The starting design is a 91-residue helical minibinder set against a winged helix DNA-binding domain-containing protein from Actinomycetes. All structures and effects on binding described here come from computation, not experiment.

Target sequence: MSTHPRNDLNPAFTNPLRFSLMATLAGVEKLPFKDARDYLGTTDSTLSKHASALEEAGFVTIMKGFLGKKPQTTLKLSKQGRTAWAAHLDALQQIAFPQDTES

Starting binder sequence: MNEDEVLFIMGESLRKLKEAKKKNPNDAEALERYKRELEEHVRKVEERLEREIESGENAEEARELLEYYKAFADFLLVQLDRAIAEARRSQ

Backbone model:
């Protein structure tokens, strides 16, 4: 009767686009929405949907502002998002290298 | 190749990346050798999943796993590129 490490994976991050968005934002402090869109090879509507879902879950912060008079949206991981991302990566490693005692 | 096998490969690769970075923080050439090994491993995993898509029996699952694995592999390569750049600055 085991709690398999896969059960510690965050289900919000198992979608490929959400995984890539989290991974991308984890490597920077913040990123303009259009840069994330272009890097991930997706559309405005698809990225907005997934970013909003991750914001509702508390993992992403959507920052709306202006560059001059032009609206500009920027994305970043929240503090909770960075913690959850690290935990997700730890869970992946535990699938391959479980923390078993040698006994 | 099923989901459990892909998850295992991902966890194994992530641990190996962490160890390579830890052992070679100032050795860009060692990290570059590891990068070539990682790129070859990624290609083999992707080719295996692509063959499963072509075989047709579990093509949709294989397609989803391939997309997930590609996202993961990109993440690893970006981390490794950053580690290489950091190592070069300290050399």
């Amino acid at each position: 009767m085991s709690t398999h490490p896969r059960n510690d994976l965050n289900p919000a991050f198992t979608n490929p686009l959400r995984f890539s968005l989290m991974a991308t934002l984890a490597g920077v402090e913040k990123l303009p929405f259009k840069d994330a869109r272009d890097y991930l090879g997706t559309t405005d509507s698809t990225l907005s949907k997934h970013a909003s879902a991750l914001e509702e879950a508390g993992f992403v912060t959507i920052m709306k502002g202006f560059l001059g008079k032009k609206p500009q949206t920027t994305l970043k991981l929240s503090k909770q998002g960075r913690t959850a991302w690290a935990a997700h990566l730890d869970a992946l490693q535990q699938i391959a290298f479980p923390q078993d005692t040698e006994s | 190749m099923n989901e459990d096998e892909v998850l295992f490969i991902m966890g194994e690769s992530l641990r190996k990346l962490k160890e390579a970075k830890k052992k070679n923080p100032n050795d860009a050439e060692a990290l570059e050798r590891y990068k070539r090994e990682l790129e070859e491993h990624v290609r083999k995993v992707e080719e295996r999943l692509e063959r499963e898509i072509e075989s047709g029996e579990n093509a949709e699952e294989a397609r989803e796993l391939l997309e997930y694995y590609k996202a993961f592999a990109d993440f690893l390569l970006v981390q490794l590129d950053r580690a290489i750049a950091e190592a070069r600055r300290s050399q």

The binder meets the target with its first and third helices. On helix 1, D4 forms a salt bridge with target R6, while L7, F8, M10, L14 and R15 lie against target L9 and the stretch from L89 to F97. On helix 3, E67, Y68 and F72 cover target T14, P16 and F19, and F75 rests against target A23, W85 and L89. Binder D74 hydrogen-bonds to target Y39, and binder R82 leans on target G27. Each trial edits the baseline, meaning the best design so far, and is compared with it.

## Trial 1: M10N

Binder M10, in helix 1, packs against target L92 and is changed to asparagine. The predicted outcome is a large decline in binding. N10 still meets L92, but the binder shifts, and its Y68 loses target T14 and F19. A short polar amide is probably a poor substitute for a long nonpolar chain beside a leucine. The edit is discarded.

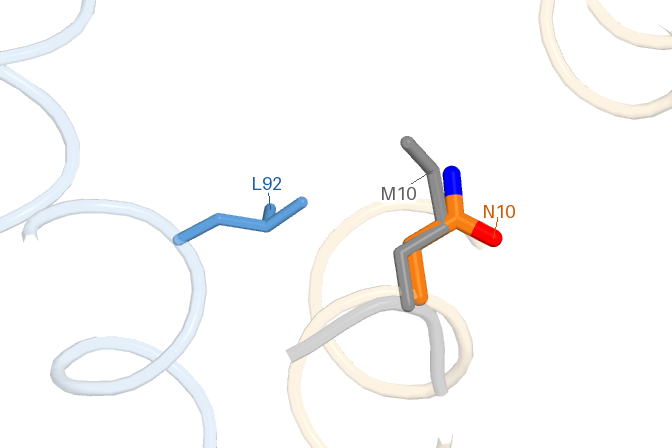
M10N beside target L92, with the old side chain in gray, the new one in orange and target residues in blue. In every panel, a dashed line is a polar contact in that particular model; the description keeps to bonds found in a majority of the models.

## Trial 2: P25A

Binder P25 lies in a loop and has no consistent contact with the target. P25A is predicted to make the binder superior to the baseline. The alanine makes no consistent contact either, so the interface does not explain the gain. Proline restricts the backbone, and replacing it may let the loop and neighboring helices settle more favorably. P25A is carried forward.

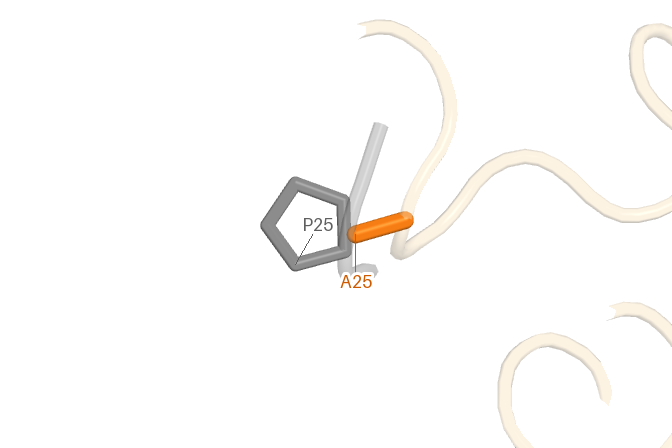
P25A, with no target residue close enough to be drawn.

## Trial 3: Y68M

Binder Y68, in helix 3, lies against target T14 and F19. With methionine in its place, the computed affinity is about the same. M68 only grazes target T14 and P16. Since giving up the ring's packing costs nothing evident, the tyrosine probably contributes little on balance. The baseline stands.

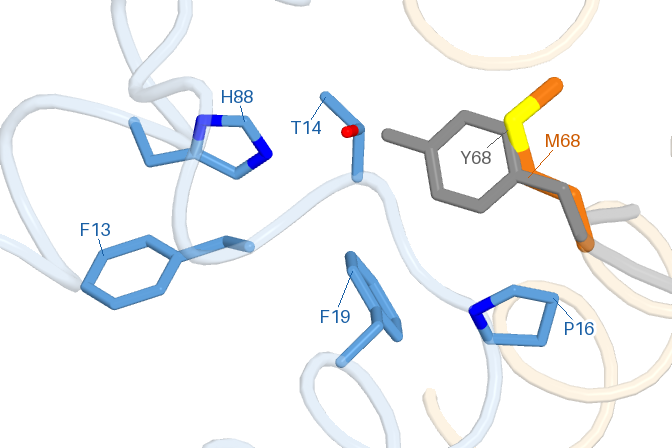
Y68M near target F13, T14, P16, F19 and H88.

## Trial 4: E12D+F72V

In the binder, E12 of helix 1 brushes target A96 and F97, and F72 of helix 3 packs against target F19. The variant E12D+F72V is likely on par with the baseline in predicted binding. D12 just reaches A96, and V72 keeps the contact with F19. Elsewhere, binder F8 gains target I95 while binder L14 loses target L92. A smaller nonpolar residue seems able to serve at position 72, although the two edits could be offsetting each other. Neither is kept.

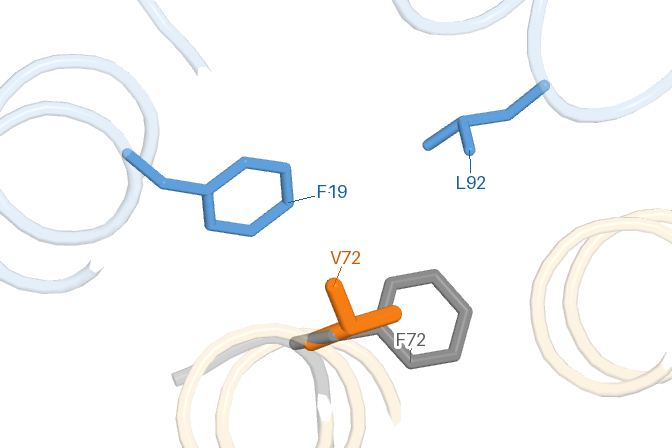
F72V beside target F19 and L92.

## Trial 5: K18R+Y68A

Binder K18, in helix 1, makes only glancing contact with target Q93, while binder Y68 packs against target T14 and F19. Under K18R+Y68A, modelled binding is better.

R18 forms a salt bridge with target D90 and a hydrogen bond to target Q93. Arginine reaches slightly farther than lysine, and its guanidinium group can engage an acid and an amide at once. A68 merely skims target P16. Binder R15 now packs against target Q93 and binder F72 against target L92, while binder L14 loses L92. The new polar bonds may be responsible, or removing the bulky tyrosine may let the helices sit better, but this trial cannot separate the two. Both edits join P25A in the baseline.

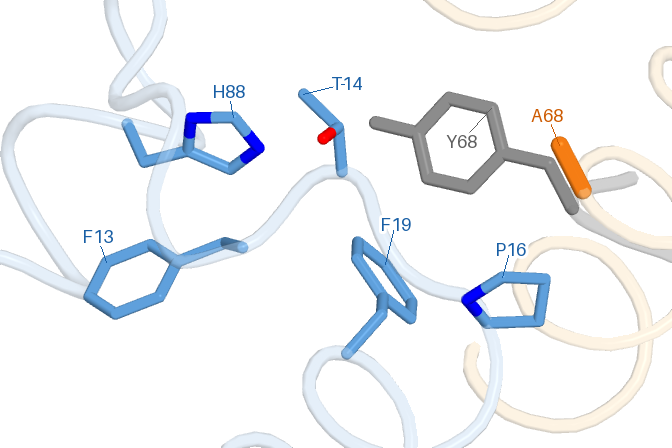
Y68A near target F13, T14, P16, F19 and H88.

## Trial 6: R15H

Binder R15, in helix 1, rests against target Q93 and is changed to histidine. Essentially no change in binding is predicted. H15 keeps that packing, hydrogen-bonds to Q93 and also meets target F97. The added contacts may only compensate for whatever the longer, charged arginine supplies. The baseline retains R15.

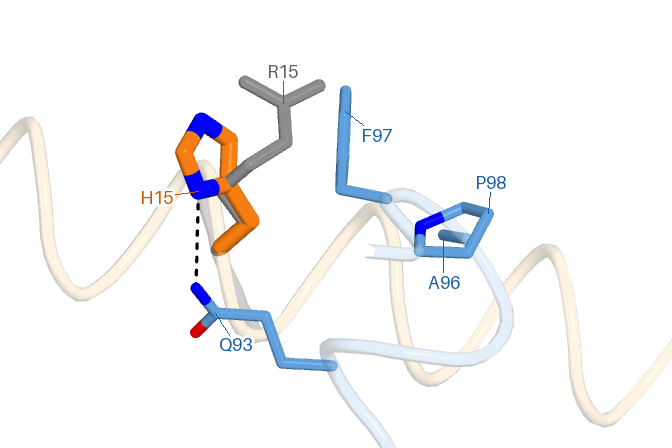
R15H near target Q93, A96, F97 and P98.

## Trial 7: D74R

Binder D74, in helix 3, is only in light contact with target Y39 in the present baseline. D74R is expected to make the binder far inferior. R74 packs against Y39, so a simple loss of contact does not account for the result. The edit reverses a charge and adds considerable length, and either could be unwelcome at this edge of the site. It is not kept.

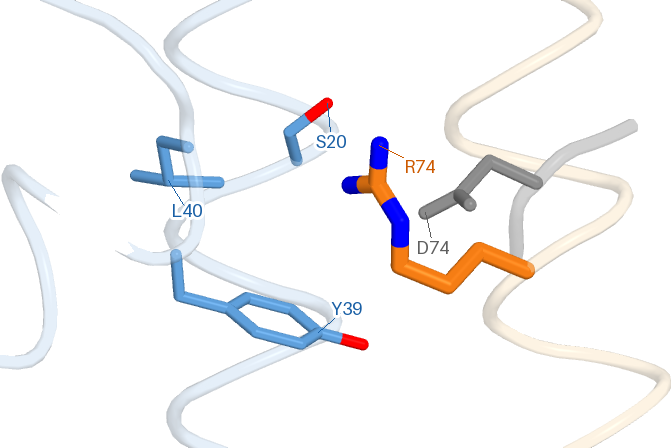
D74R near target S20, Y39 and L40.

## Trial 8: M10L

Binder M10 packs against target L92, and here it becomes leucine. The computed result is a large loss in affinity. The variant has no reliable placement on the target, so its contacts cannot be read. Leucine is nonpolar, which suggests that polarity is not the whole explanation for M10N. The fit may also need methionine's slender, unbranched shape. M10 stays.

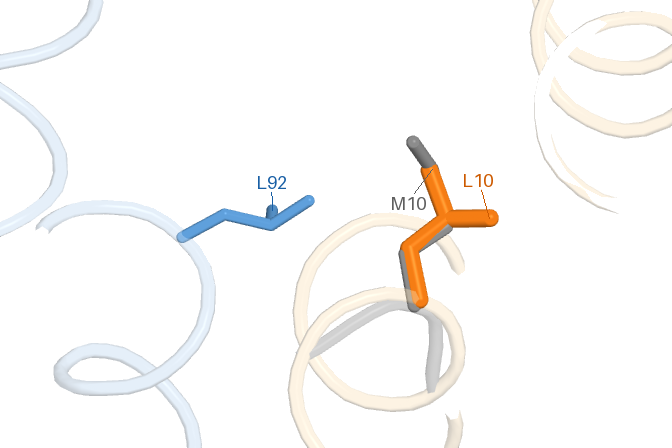
M10L, with the variant laid onto the earlier design's pose beside target L92.

## Trial 9: R82K

Binder R82, in helix 3, lies against target G27 and hydrogen-bonds to its backbone. With R82K, the modelled binder holds about as tightly as the baseline. K82 loses the hydrogen bond and scarcely reaches G27. The bond therefore seems to be worth little, perhaps because water competes for it at the rim of the interface. The baseline is unchanged.

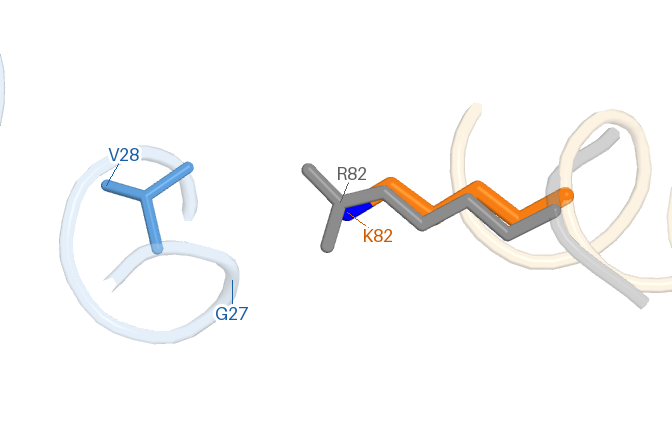
R82K beside target G27 and V28.

## Trial 10: E12R

Binder E12, in helix 1, just brushes target A96. Under E12R, predicted binding is essentially unaffected. R12 touches A96 just as lightly. Taken with the aspartate in trial 4, this suggests a peripheral position where neither charge nor length matters much. The edit is not adopted.

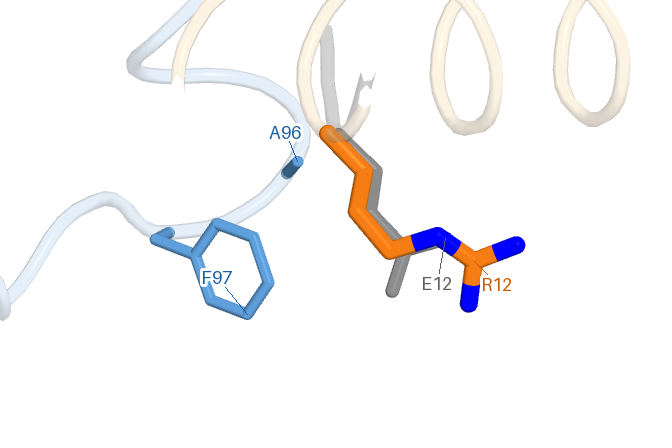
E12R near target A96 and F97.

## Trial 11: F72Y

Binder F72, now packed against both target F19 and L92, is changed to tyrosine. A steep decline in binding is predicted, and no dependable arrangement of the complex emerges. Tyrosine adds only a hydroxyl, but between two nonpolar residues that group may lack both room and a hydrogen-bonding partner. This reading fits the apparent tolerance of the smaller, nonpolar valine on an earlier baseline. F72 stays.

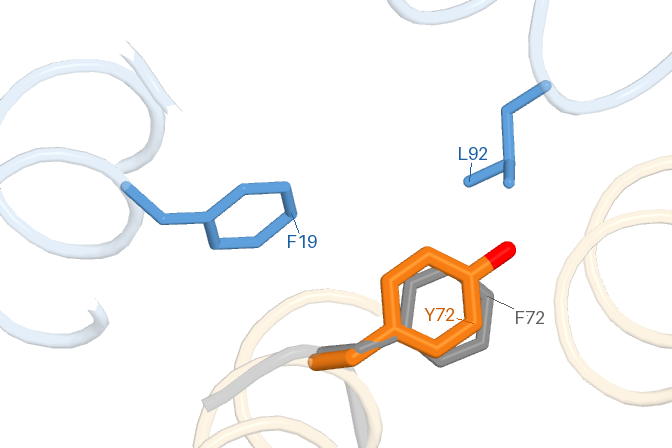
F72Y, with the variant laid onto the earlier design's pose beside target F19 and L92.

## Trial 12: D74R+L80I

Both edits fall in binder helix 3, where D74 grazes target Y39 and L80 has no lasting target contact. D74R+L80I is predicted to leave the binder far inferior to the baseline. R74 packs against Y39 and hydrogen-bonds to its backbone, while I80 still makes no steady contact. These contacts do not explain the loss. D74R alone fares very poorly in trial 7, so it is the likely cause, and L80I evidently does not rescue it. Both edits are dropped.

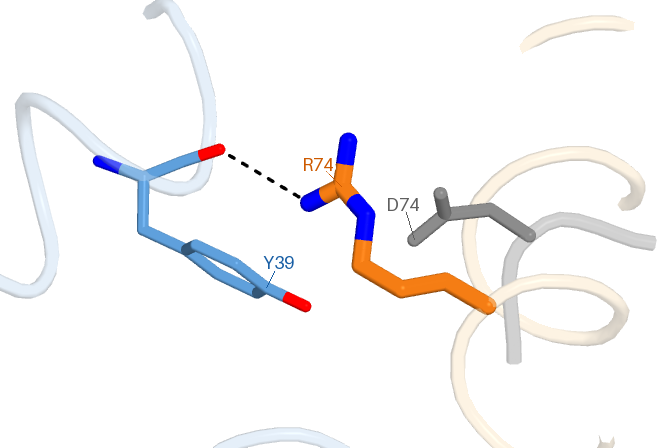
D74R beside target Y39.

## Trial 13: E67V

Binder E67, in helix 3, lightly touches target P16. With E67V, the computed affinity falls sharply. V67 instead brushes target S20 and L40, and the binder sits differently. Its L7 leaves target L9 and I95 for L92, its M10 gains target F19, and its A71 moves from target P16 to S20. Valine is nonpolar and less suited to a helix than glutamate, and either property might favor this rearrangement. The loss probably reflects the altered seating more than any single contact. The baseline keeps E67.

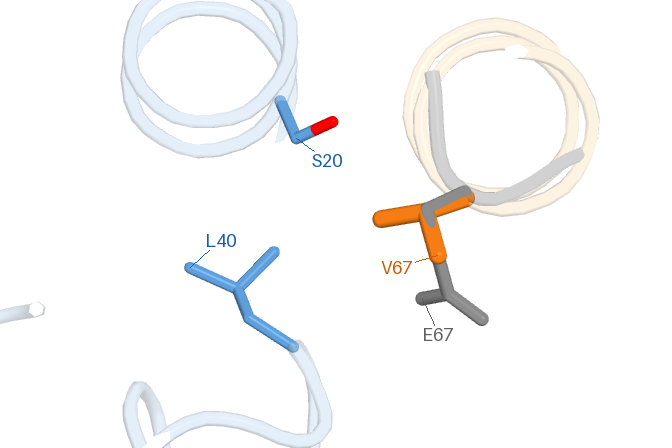
E67V near target S20 and L40, with the old binder laid onto the new pose.

## Trial 14: M10Q

Binder M10, the partner of target L92, is changed to glutamine. The variant is predicted to bind much more loosely than the baseline, and it cannot be placed on the target with confidence. Glutamine approaches methionine in length but ends in a polar amide. Together with the asparagine and leucine results, this suggests that the position needs reach, flexibility and nonpolar character all at once. The edit is discarded.

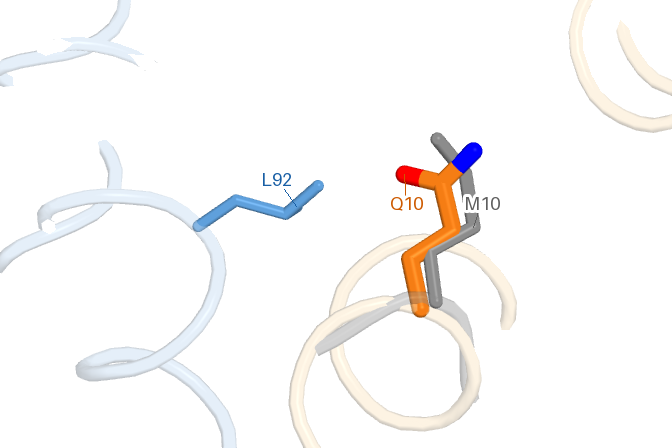
M10Q, with the variant laid onto the earlier design's pose beside target L92.

## Trial 15: L7Q

Binder L7, in helix 1, nestles against target L9 and I95. Under L7Q, modelled binding is much worse. The position of the binder becomes uncertain, leaving no new contacts to examine. An amide between two aliphatic side chains would give up its bonds to water for little return, which is the likely cost. L7 stays.

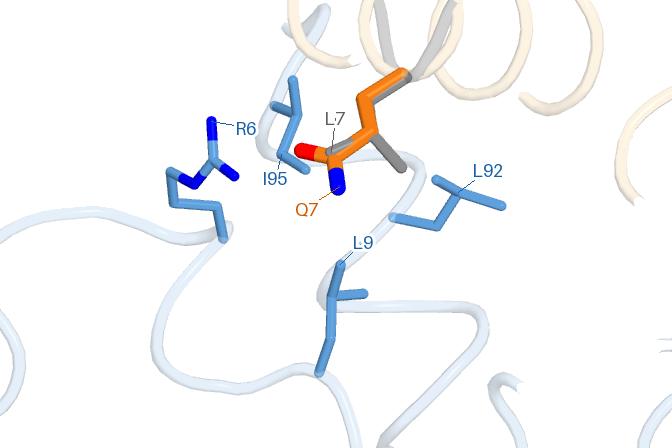
L7Q, with the variant laid onto the earlier design's pose near target R6, L9, L92 and I95.

## Trial 16: F8G+R18K

In binder helix 1, F8 packs against target A96, and R18 bonds with target D90 and Q93. For F8G+R18K, the predicted outcome is a large decline, with no trustworthy model of the complex. Glycine removes the aromatic side chain and tends to destabilize a helix, while lysine may not sustain both of arginine's bonds. Earlier designs with K18 do sit on the target, which casts suspicion on F8G, but the shares of the two edits remain unknown. Neither is kept.

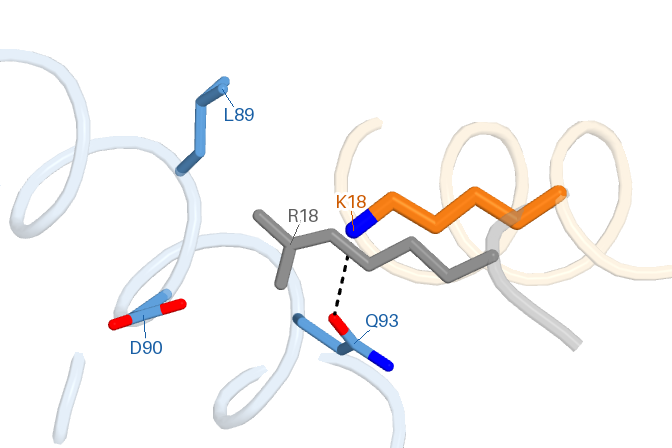
R18K near target L89, D90 and Q93.

## The resulting design

The best design is the one reached in trial 5, carrying K18R+P25A+Y68A. It is predicted to bind far better than the starting design, and its interface is modelled with confidence.

Final binder sequence: MNEDEVLFIMGESLRKLREAKKKNANDAEALERYKRELEEHVRKVEERLEREIESGENAEEARELLEAYKAFADFLLVQLDRAIAEARRSQ

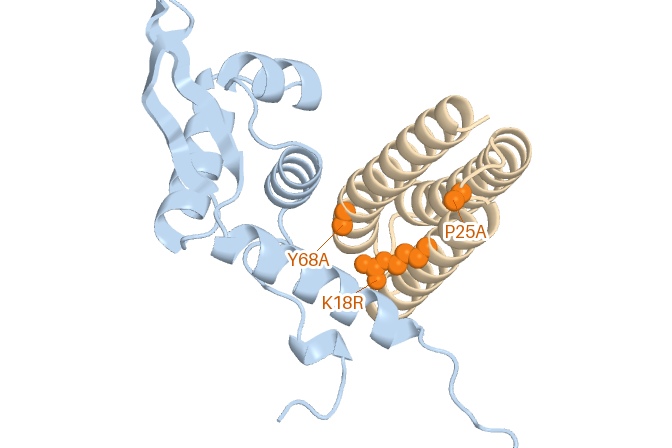
The whole final complex, with the target in pale blue, the binder in pale orange and side chains that differ from the start as orange spheres.

## What this target wants

The predictions favor a closely fitted nonpolar center. Binder position 7 suits leucine against target L9 and I95. Position 10 suits methionine against target L92, with asparagine, glutamine and even leucine strongly disfavored. Position 72 suits a nonpolar side chain against target F19, without tyrosine's hydroxyl. Binder F8 on target A96, L14 on L89, A71 on P16, and F75 on F19, A23, W85 and L89 complete this surface, although none is tested alone.

Around that center, the favored design pairs binder E3 and D4 with target R6, and binder R18 with target D90 and Q93. The arginine appears together with a small residue at binder position 68, so the two are best kept as a pair. Away from the interface, alanine is preferred to proline at binder position 25. Binder positions 12, 15 and 82 accept the polar or charged replacements tried.

The predictions argue against polar groups in the nonpolar center, and against combining glycine at binder position 8 with lysine at 18. They also favor keeping binder E67 and D74 over valine and arginine respectively, even though both acids touch the target only lightly.